A threonine on a loop, just after an alanine and a proline, was the most distinctive residue of the site, offering a binder a hydroxyl for hydrogen bonding and a methyl group for packing. It belonged to the target, the Filamentation induced by cAMP protein Fic-like C-terminal domain-containing protein from Methanofollis, of which the sequence used may be a single domain. All structures and effects on binding described here were inferred by computation, and none was observed in an experiment.

The target sequence was: MYLAEPLTIDAARGATEQVTEQVTEQVRRFLLCLTSGPLGRQEAMHCPGLSHRPTFLYDYLQPAIRAGFAGMTRPDAPTSPTQKYRLTAKGRAVIAAEGEK

The starting design, a helical minibinder of 93 residues, was: QEEEEAEEAKKKLKKALLKLKKEKKSLTEEEWPYYEEEIDRLFKRLAERIAKLKSPAAKERYRRLYDYYMIFYWDIADDDEDEDDEELEALLQ

The two are predicted to dock like this:
Amino acid sequence: MYLAEPLTIDAARGATEQVTEQVTEQVRRFLLCLTSGPLGRQEAMHCPGLSHRPTFLYDYLQPAIRAGFAGMTRPDAPTSPTQKYRLTAKGRAVIAAEGEK
Amino acid sequence: QEEEEAEEAKKKLKKALLKLKKEKKSLTEEEWPYYEEEIDRLFKRLAERIAKLKSPAAKERYRRLYDYYMIFYWDIADDDEDEDDEELEALLQ
Repeated sequence: MYLAEPLTIDAARGATEQVTEQVTEQVRRFLLCLTSGPLGRQEAMHCPGLSHRPTFLYDYLQPAIRAGFAGMTRPDAPTSPTQKYRLTAKGRAVIAAEGEK
Repeated sequence: QEEEEAEEAKKKLKKALLKLKKEKKSLTEEEWPYYEEEIDRLFKRLAERIAKLKSPAAKERYRRLYDYYMIFYWDIADDDEDEDDEELEALLQ
């Protein structure tokens, strides 16, 4: 289930940027990391080259989940050490569209 | 009152995280899952209390704490788990 309010950057962006169908470059690189299968937290953070957990959480993971491109394999256990993140069908579709170029 | 409940849930989660950080290296493989389950339950409880808050400012304040504690937990949980990579374990066999 999405929480539309947790991302604090919504308060900083006004009405003109709400309508974009393209993923950010950051989210795209994260989604590409998930194409080979579900990744745990550390693998998901390190694959796009990150080591700063707040940056990963706020700029990569939460946007991807909120947009419906990624999901948790254990949504009933948000803090599980066996939690992994995987592409959704929507995420696969958006990557396939981007990969045409 | 809703804020008191959220504050109590936050304090219980903080206490559990600090205890885990201090005791992590002395926990057995049998004890570790109980801490994981307790931490997960405490995060869920805090999220439930945050959802009941009426003040947007209070919701925002506690949601930021929730995220901060999640990052703190990841730092604790992931430090020793890196070497449990199944591929690395297989190489050592």

In the starting model, the binder's second helix lay along the target loop containing that threonine, Thr79. Binder Asp40 hydrogen-bonded to its backbone and side chain, while binder Phe43, with Met70 and Tyr73 from the third helix, packed around it. The third helix also crossed a helical part of the target. There binder Ile71 rested on Pro54 and Leu57, and binder Trp74 lay against Arg41, Arg53, Phe56 and Leu57. Binder Asp75 and Asp78 formed salt bridges with target Arg53 and Arg41, respectively. A script chose the edits, and each step was made on, and compared with, the best design up to that point, called the reference.

The first step, K44N+Y73A, scored above the starting design. In the binder's second helix, Lys44 had hydrogen-bonded to the backbone of target Asp76 and leaned on Pro78; the shorter asparagine kept the hydrogen bond without the packing. In the third helix, Ala73 only grazed target Thr79, where the tyrosine ring had rested. Elsewhere, binder Asp40 settled against Thr79, binder Trp74 reached target Leu61, and binder Asp78 stopped packing against target Gln42. Smaller side chains may have let the loop seat more closely, but neither edit could be credited alone. Both passed into the reference.

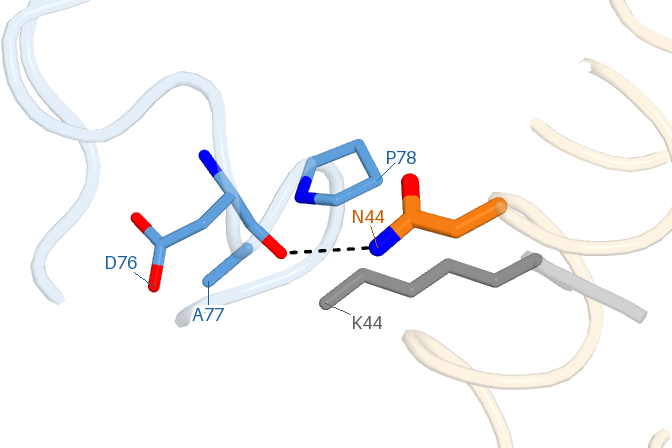
The K44N edit is shown beside target Asp76, Ala77 and Pro78, with the old side chain gray, the new one orange and the target's residues blue. These views use one predicted model apiece and draw its polar contacts as dashes; only those that persist from model to model count as bonds in the text.

The predicted effect of K21L was positive. Position 21 lay in the binder's first helix, and neither lysine nor leucine made lasting contact with the target. New packing nevertheless appeared at a distance: binder Asn44 met target Pro78, binder Arg63 met Arg66, and binder Met70 met Leu57. Leucine favors helices and might have steadied the binder's fold, although no contact of its own explained the gain. The edit was carried forward.

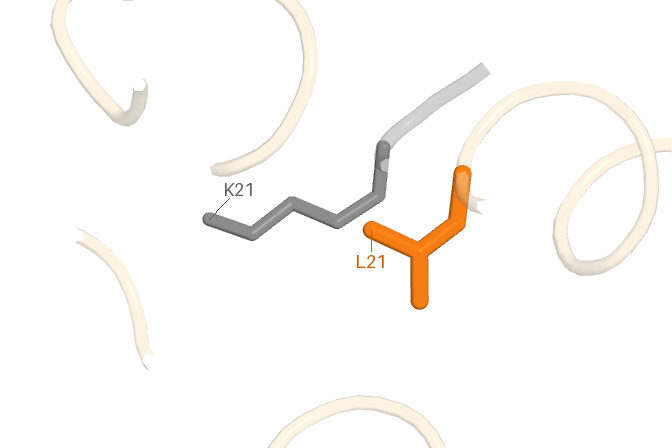
The K21L edit is shown, with no target residue near enough to be drawn.

With A77D, the design ranked far lower than the reference. Binder Ala77, in the third helix, had no stable contact with the target, yet the aspartate variant could not be placed on the target with confidence. The old contacts therefore gave no explanation. One possibility was that a larger, charged group, with less helical preference than alanine, disturbed an already acidic stretch a turn from binder Trp74. Alanine was retained.

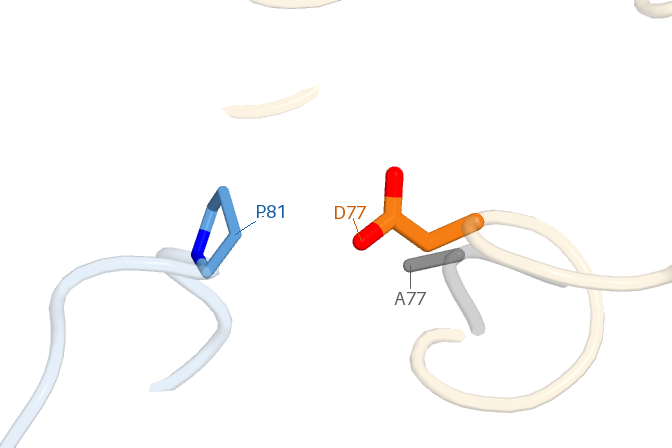
The A77D edit is shown near target Pro81, with the variant laid onto the earlier design's pose.

D67E+Y68F was far inferior by the score. Binder Asp67 had been closely engaged from the third helix, lying against target Leu57, Tyr58 and Gln62, hydrogen-bonding to Gln62 and forming a salt bridge with Arg66. Its neighbor Tyr68 had only brushed target Tyr58. With the acid lengthened and the tyrosine's hydroxyl removed, no reliable binding arrangement emerged. The richer contacts of Asp67 made its replacement the likelier cause, but this step could not separate the edits, and both were dropped.

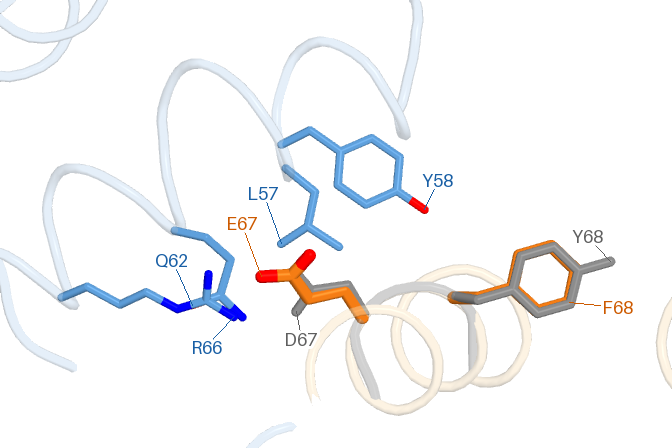
The D67E+Y68F variant is superimposed on the earlier design's pose, beside target Leu57, Tyr58, Gln62 and Arg66.

The charge reversal R63D scored far below the reference. Binder Arg63, in the third helix, had packed against target Arg66, bringing like charges close together. Simple electrostatics would have recommended an acid there, but the aspartate variant had no dependable position on the target. Arginines can associate through their flat guanidinium groups and long aliphatic stems, and such packing may have been worth more than the repulsion cost. Aspartate was perhaps also too short to substitute a salt bridge. Arg63 stayed.

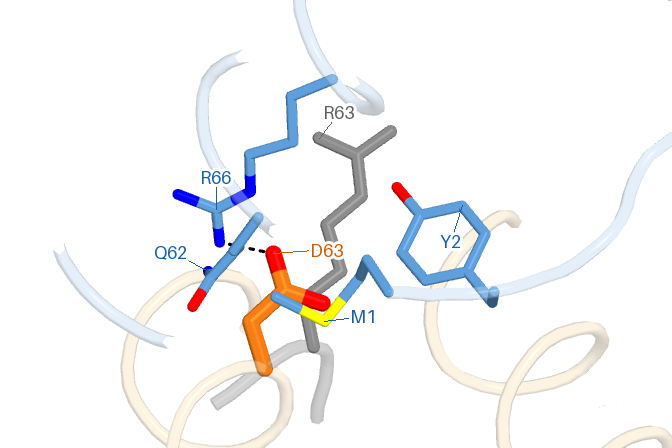
The R63D edit is shown with target Met1, Tyr2, Gln62 and Arg66.

For D40I+I71R, the predicted effect was strongly negative. Binder Asp40 had fitted against target Ala77, Pro78 and Thr79, with hydrogen bonds to the threonine that an isoleucine side chain could not supply. Binder Ile71 had covered a largely nonpolar patch of target Pro54, Leu57 and Tyr58, where arginine would bring a charge, close to target Arg53 as well. The modelled complex became too uncertain to read. Either mismatch could have been responsible, and the reference was left unchanged.

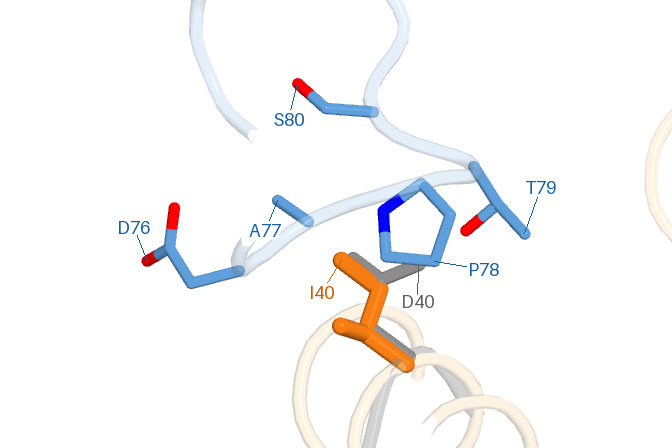
The D40I edit is laid onto the earlier design's pose, next to target Asp76, Ala77, Pro78, Thr79 and Ser80.

I71P ranked far lower. The isoleucine's packing against target Pro54, Leu57 and Tyr58 gave way to a model with no trustworthy interface. Proline lacks the amide hydrogen needed for a helical hydrogen bond, and here it fell between binder Asp67 and Trp74. It probably distorted the helix that presented both residues, besides offering the patch less surface. The edit was discarded.

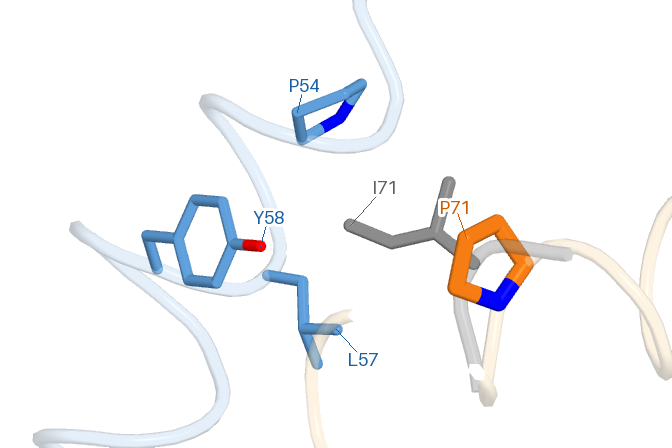
The I71P variant is placed on the earlier design's pose, with target Pro54, Leu57 and Tyr58.

The step D40N+L88K was superior by the score. Binder Asn40 preserved the aspartate's interactions, fitting against target Ala77, Pro78 and Thr79 and hydrogen-bonding to both the backbone and side chain of Thr79. A negative charge thus seemed unnecessary there. Position 88, in the binder's fourth helix, had no persistent target contact as leucine or lysine. Binder Asn44 gained a hydrogen bond to the backbone of target Pro75, whereas binder Asp67 lost its packing with Leu57, binder Ile71 its packing with Tyr58, and binder Asp78 a hydrogen bond to Gln42. The gain could not be assigned to either edit, and the pair entered the reference together.

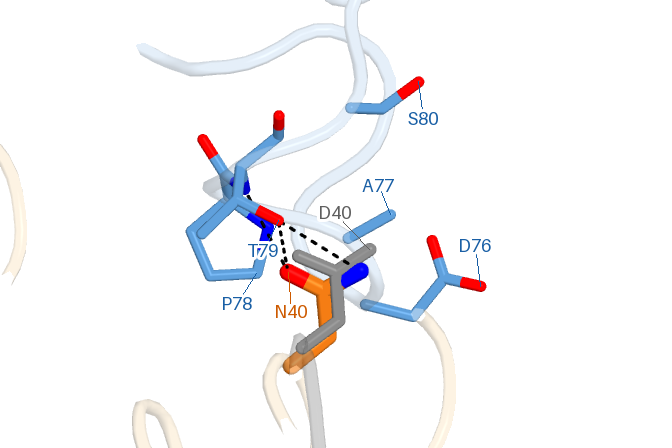
The D40N edit is shown against target Asp76, Ala77, Pro78, Thr79 and Ser80.

D67E, now made alone, scored far below the reference. Binder Asp67 had still touched target Tyr58 and Gln62, with its hydrogen bond to Gln62 and salt bridge to Arg66 intact, but the glutamate variant found no convincing placement. Since the charge was the same, the likely fault was the extra methylene, which would shift the carboxylate relative to its partners. The result also suggested that D67E could have accounted for the earlier drop with D67E+Y68F. Aspartate was kept.

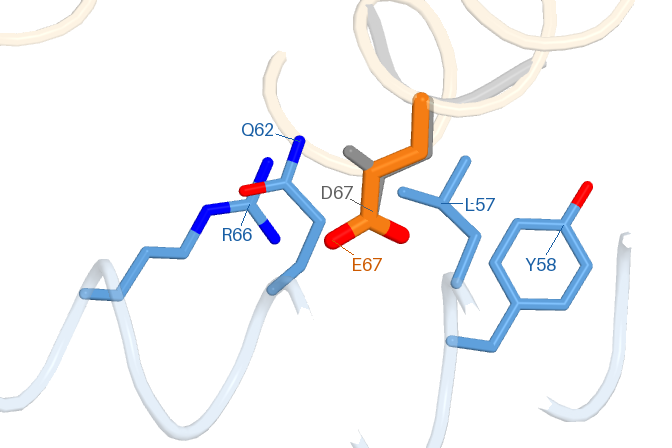
The D67E variant is overlaid on the earlier design's pose, among target Leu57, Tyr58, Gln62 and Arg66.

A large negative effect was predicted for I39N. Binder Ile39, in the second helix, had made only glancing contact with target Thr79, too little to explain why the variant could no longer be positioned reliably. The isoleucine may instead have supported the binder's own nonpolar packing beside Asn40, a role for which a small polar amide is poorly suited. The reference stood.

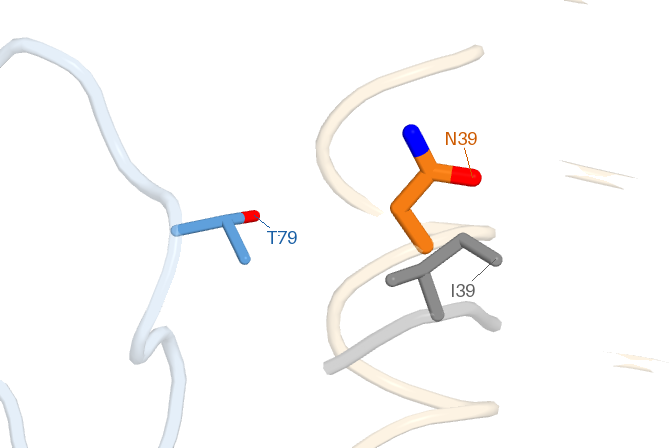
The I39N edit is shown with target Thr79.

Y68D ranked higher than the reference. Where binder Tyr68 had scarcely met target Tyr58, the aspartate formed a hydrogen bond with it. Binder Arg64 also came to rest against Tyr58, and binder Ile71 recovered its contact there. A carboxylate is a good acceptor for a phenolic hydroxyl, and removing the bulky ring may have let neighboring turns of the third helix close around the target's tyrosine. This variant became the reference.

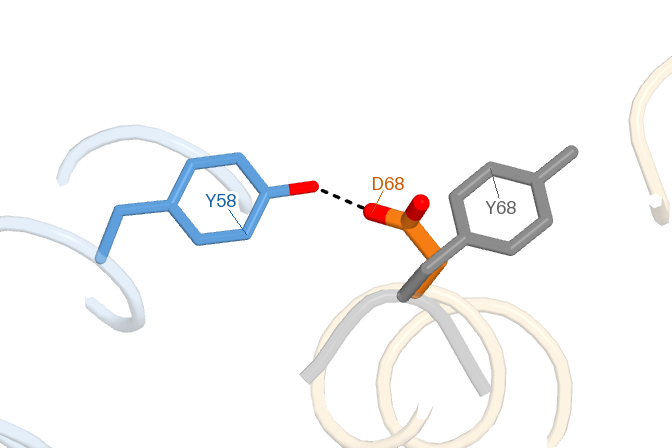
The Y68D edit is shown beside target Tyr58.

The exchange of isomers I71L scored above that design. Binder Leu71 kept the isoleucine's contacts with target Pro54, Leu57 and Tyr58 and extended them to Arg53. Leucine branches farther from the backbone and is more comfortable in a helix, so it plausibly fitted the patch better with the same nonpolar volume. The gain came even though binder Asn44 lost its hydrogen bond to the backbone of target Asp76 and binder Arg64 no longer packed against Tyr58. Leu71 was adopted.

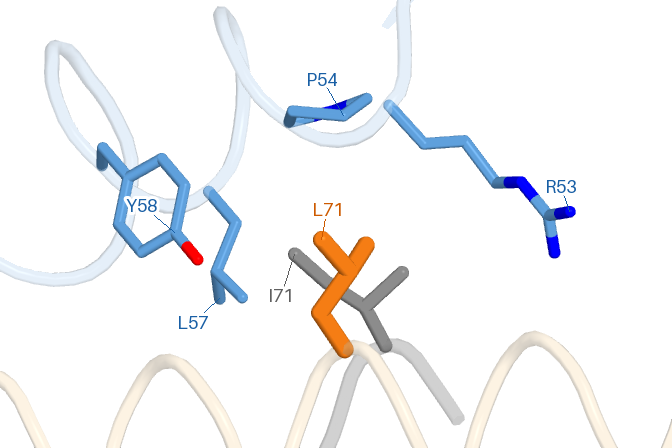
The I71L edit is shown with target Arg53, Pro54, Leu57 and Tyr58.

L18I left the ranking essentially unchanged. Neither side chain at this position in the binder's first helix engaged the target in a sustained way. The difference in branching that had mattered at position 71 apparently counted for little away from the interface, and the reference kept Leu18.

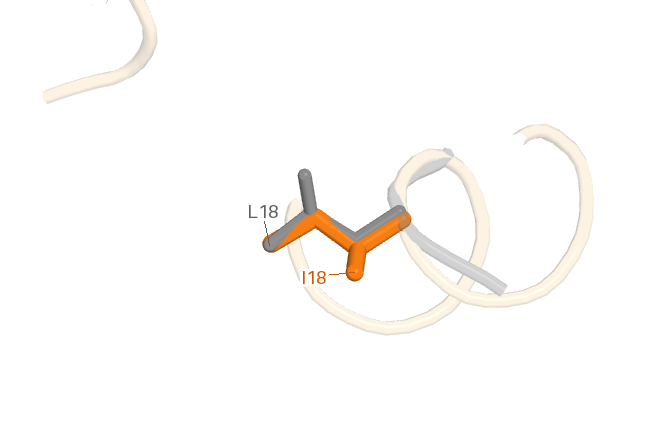
The L18I edit is shown, with no target residue within drawing distance.

N40V+Y66F proved far inferior by the score. Binder Asn40 had lain against target Ala77, Pro78 and Thr79, and valine could not reproduce its side-chain hydrogen bonding. Binder Tyr66, in the third helix, had only skimmed target Gln62, Arg66 and Pro78. The variant yielded no credible arrangement of the two chains. As with D40I, a branched nonpolar residue at position 40 accompanied a large drop, which suggested a need for polar contact with the loop. Both cases included a second edit, however, so loss of the Tyr66 hydroxyl could not be excluded as the cause here. Neither edit was kept.

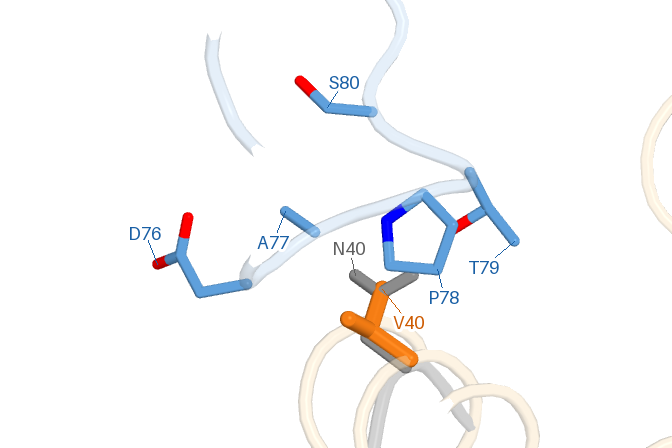
The N40V edit is laid onto the earlier design's pose, alongside target Asp76, Ala77, Pro78, Thr79 and Ser80.

E36Q scored about level with the reference. Binder Glu36, in the second helix, had rested on target Pro81 in the starting design but by now had no regular partner on the target. Glutamine made a faint contact with Pro81, while binder Asn40 lost its packing against Thr79 and kept its hydrogen bonds. Charge at this edge of the interface seemed to matter little, and Glu36 remained.

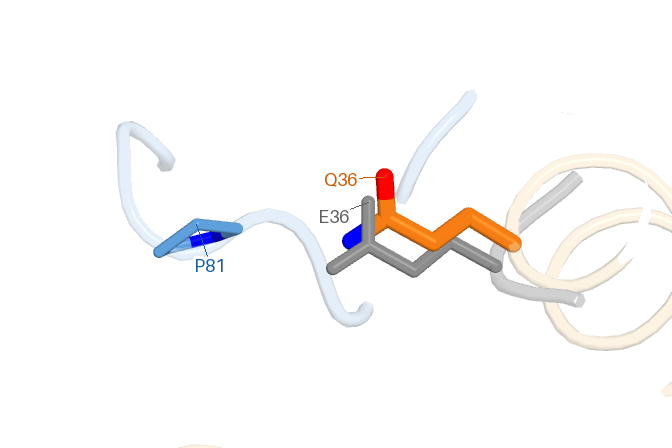
The E36Q edit is shown near target Pro81.

The predicted effect of K22A was roughly neutral. In the binder's first helix, neither lysine nor alanine held a contact with the target, consistent with a position that contributed little to recognition. The edit was not carried forward.

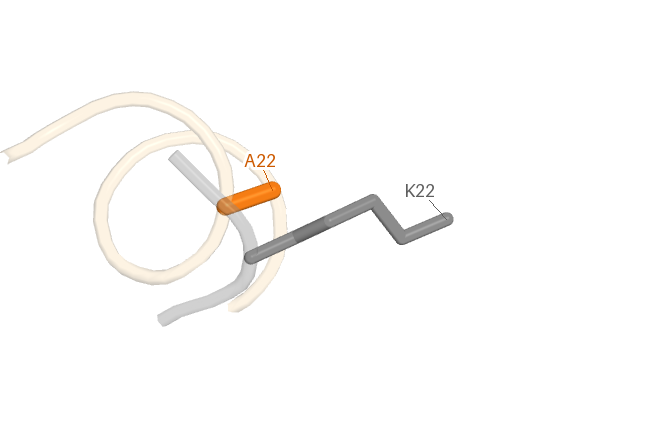
The K22A edit is shown, with no target residue close enough to appear.

The best design overall carried K21L+D40N+K44N+Y68D+I71L+Y73A+L88K. It ranked far higher than the starting design, and its interface was predicted with confidence.

Its sequence was: QEEEEAEEAKKKLKKALLKLLKEKKSLTEEEWPYYEEEINRLFNRLAERIAKLKSPAAKERYRRLYDDYMLFAWDIADDDEDEDDEEKEALLQ

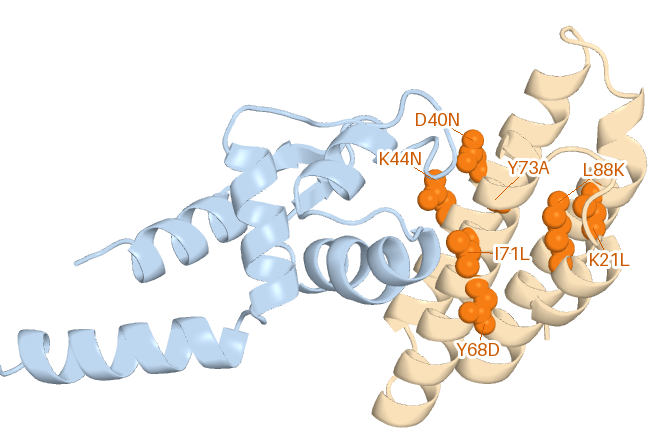
The whole final complex is shown with the target pale blue, the binder pale orange and the side chains that differ from the start as orange spheres.

At the target's Thr79 loop, the predictions favored compact hydrogen-bonding side chains beside nonpolar ones. Binder Asn40 bonded to Thr79 and binder Asn44 to the backbone of Pro75, while binder Phe43 and Met70 packed against the threonine; a large ring at binder position 73 was dispensable. On the helical surface around target Leu57, they favored nonpolar cover from binder Met70, Leu71 and Trp74, with leucine preferred to isoleucine at 71. Short acids served the polar rim: binder Asp67 for target Gln62 and Arg66, Asp68 for target Tyr58, Asp75 for target Arg53, and Asp78 for target Arg41 and Arg53. Binder Phe43, Met70, Trp74, Asp75 and Asp78 were never varied, so their roles rested on modelled contacts alone.

The predictions disfavored a longer acid at binder position 67, proline at 71, and aspartate in place of Arg63, despite the positive charge opposite it. They also disfavored asparagine for Ile39 and aspartate for Ala77, although those binder residues had little or no contact with the target. Less certainly, because the evidence came from paired edits, they argued against a branched nonpolar side chain at 40 and arginine at 71.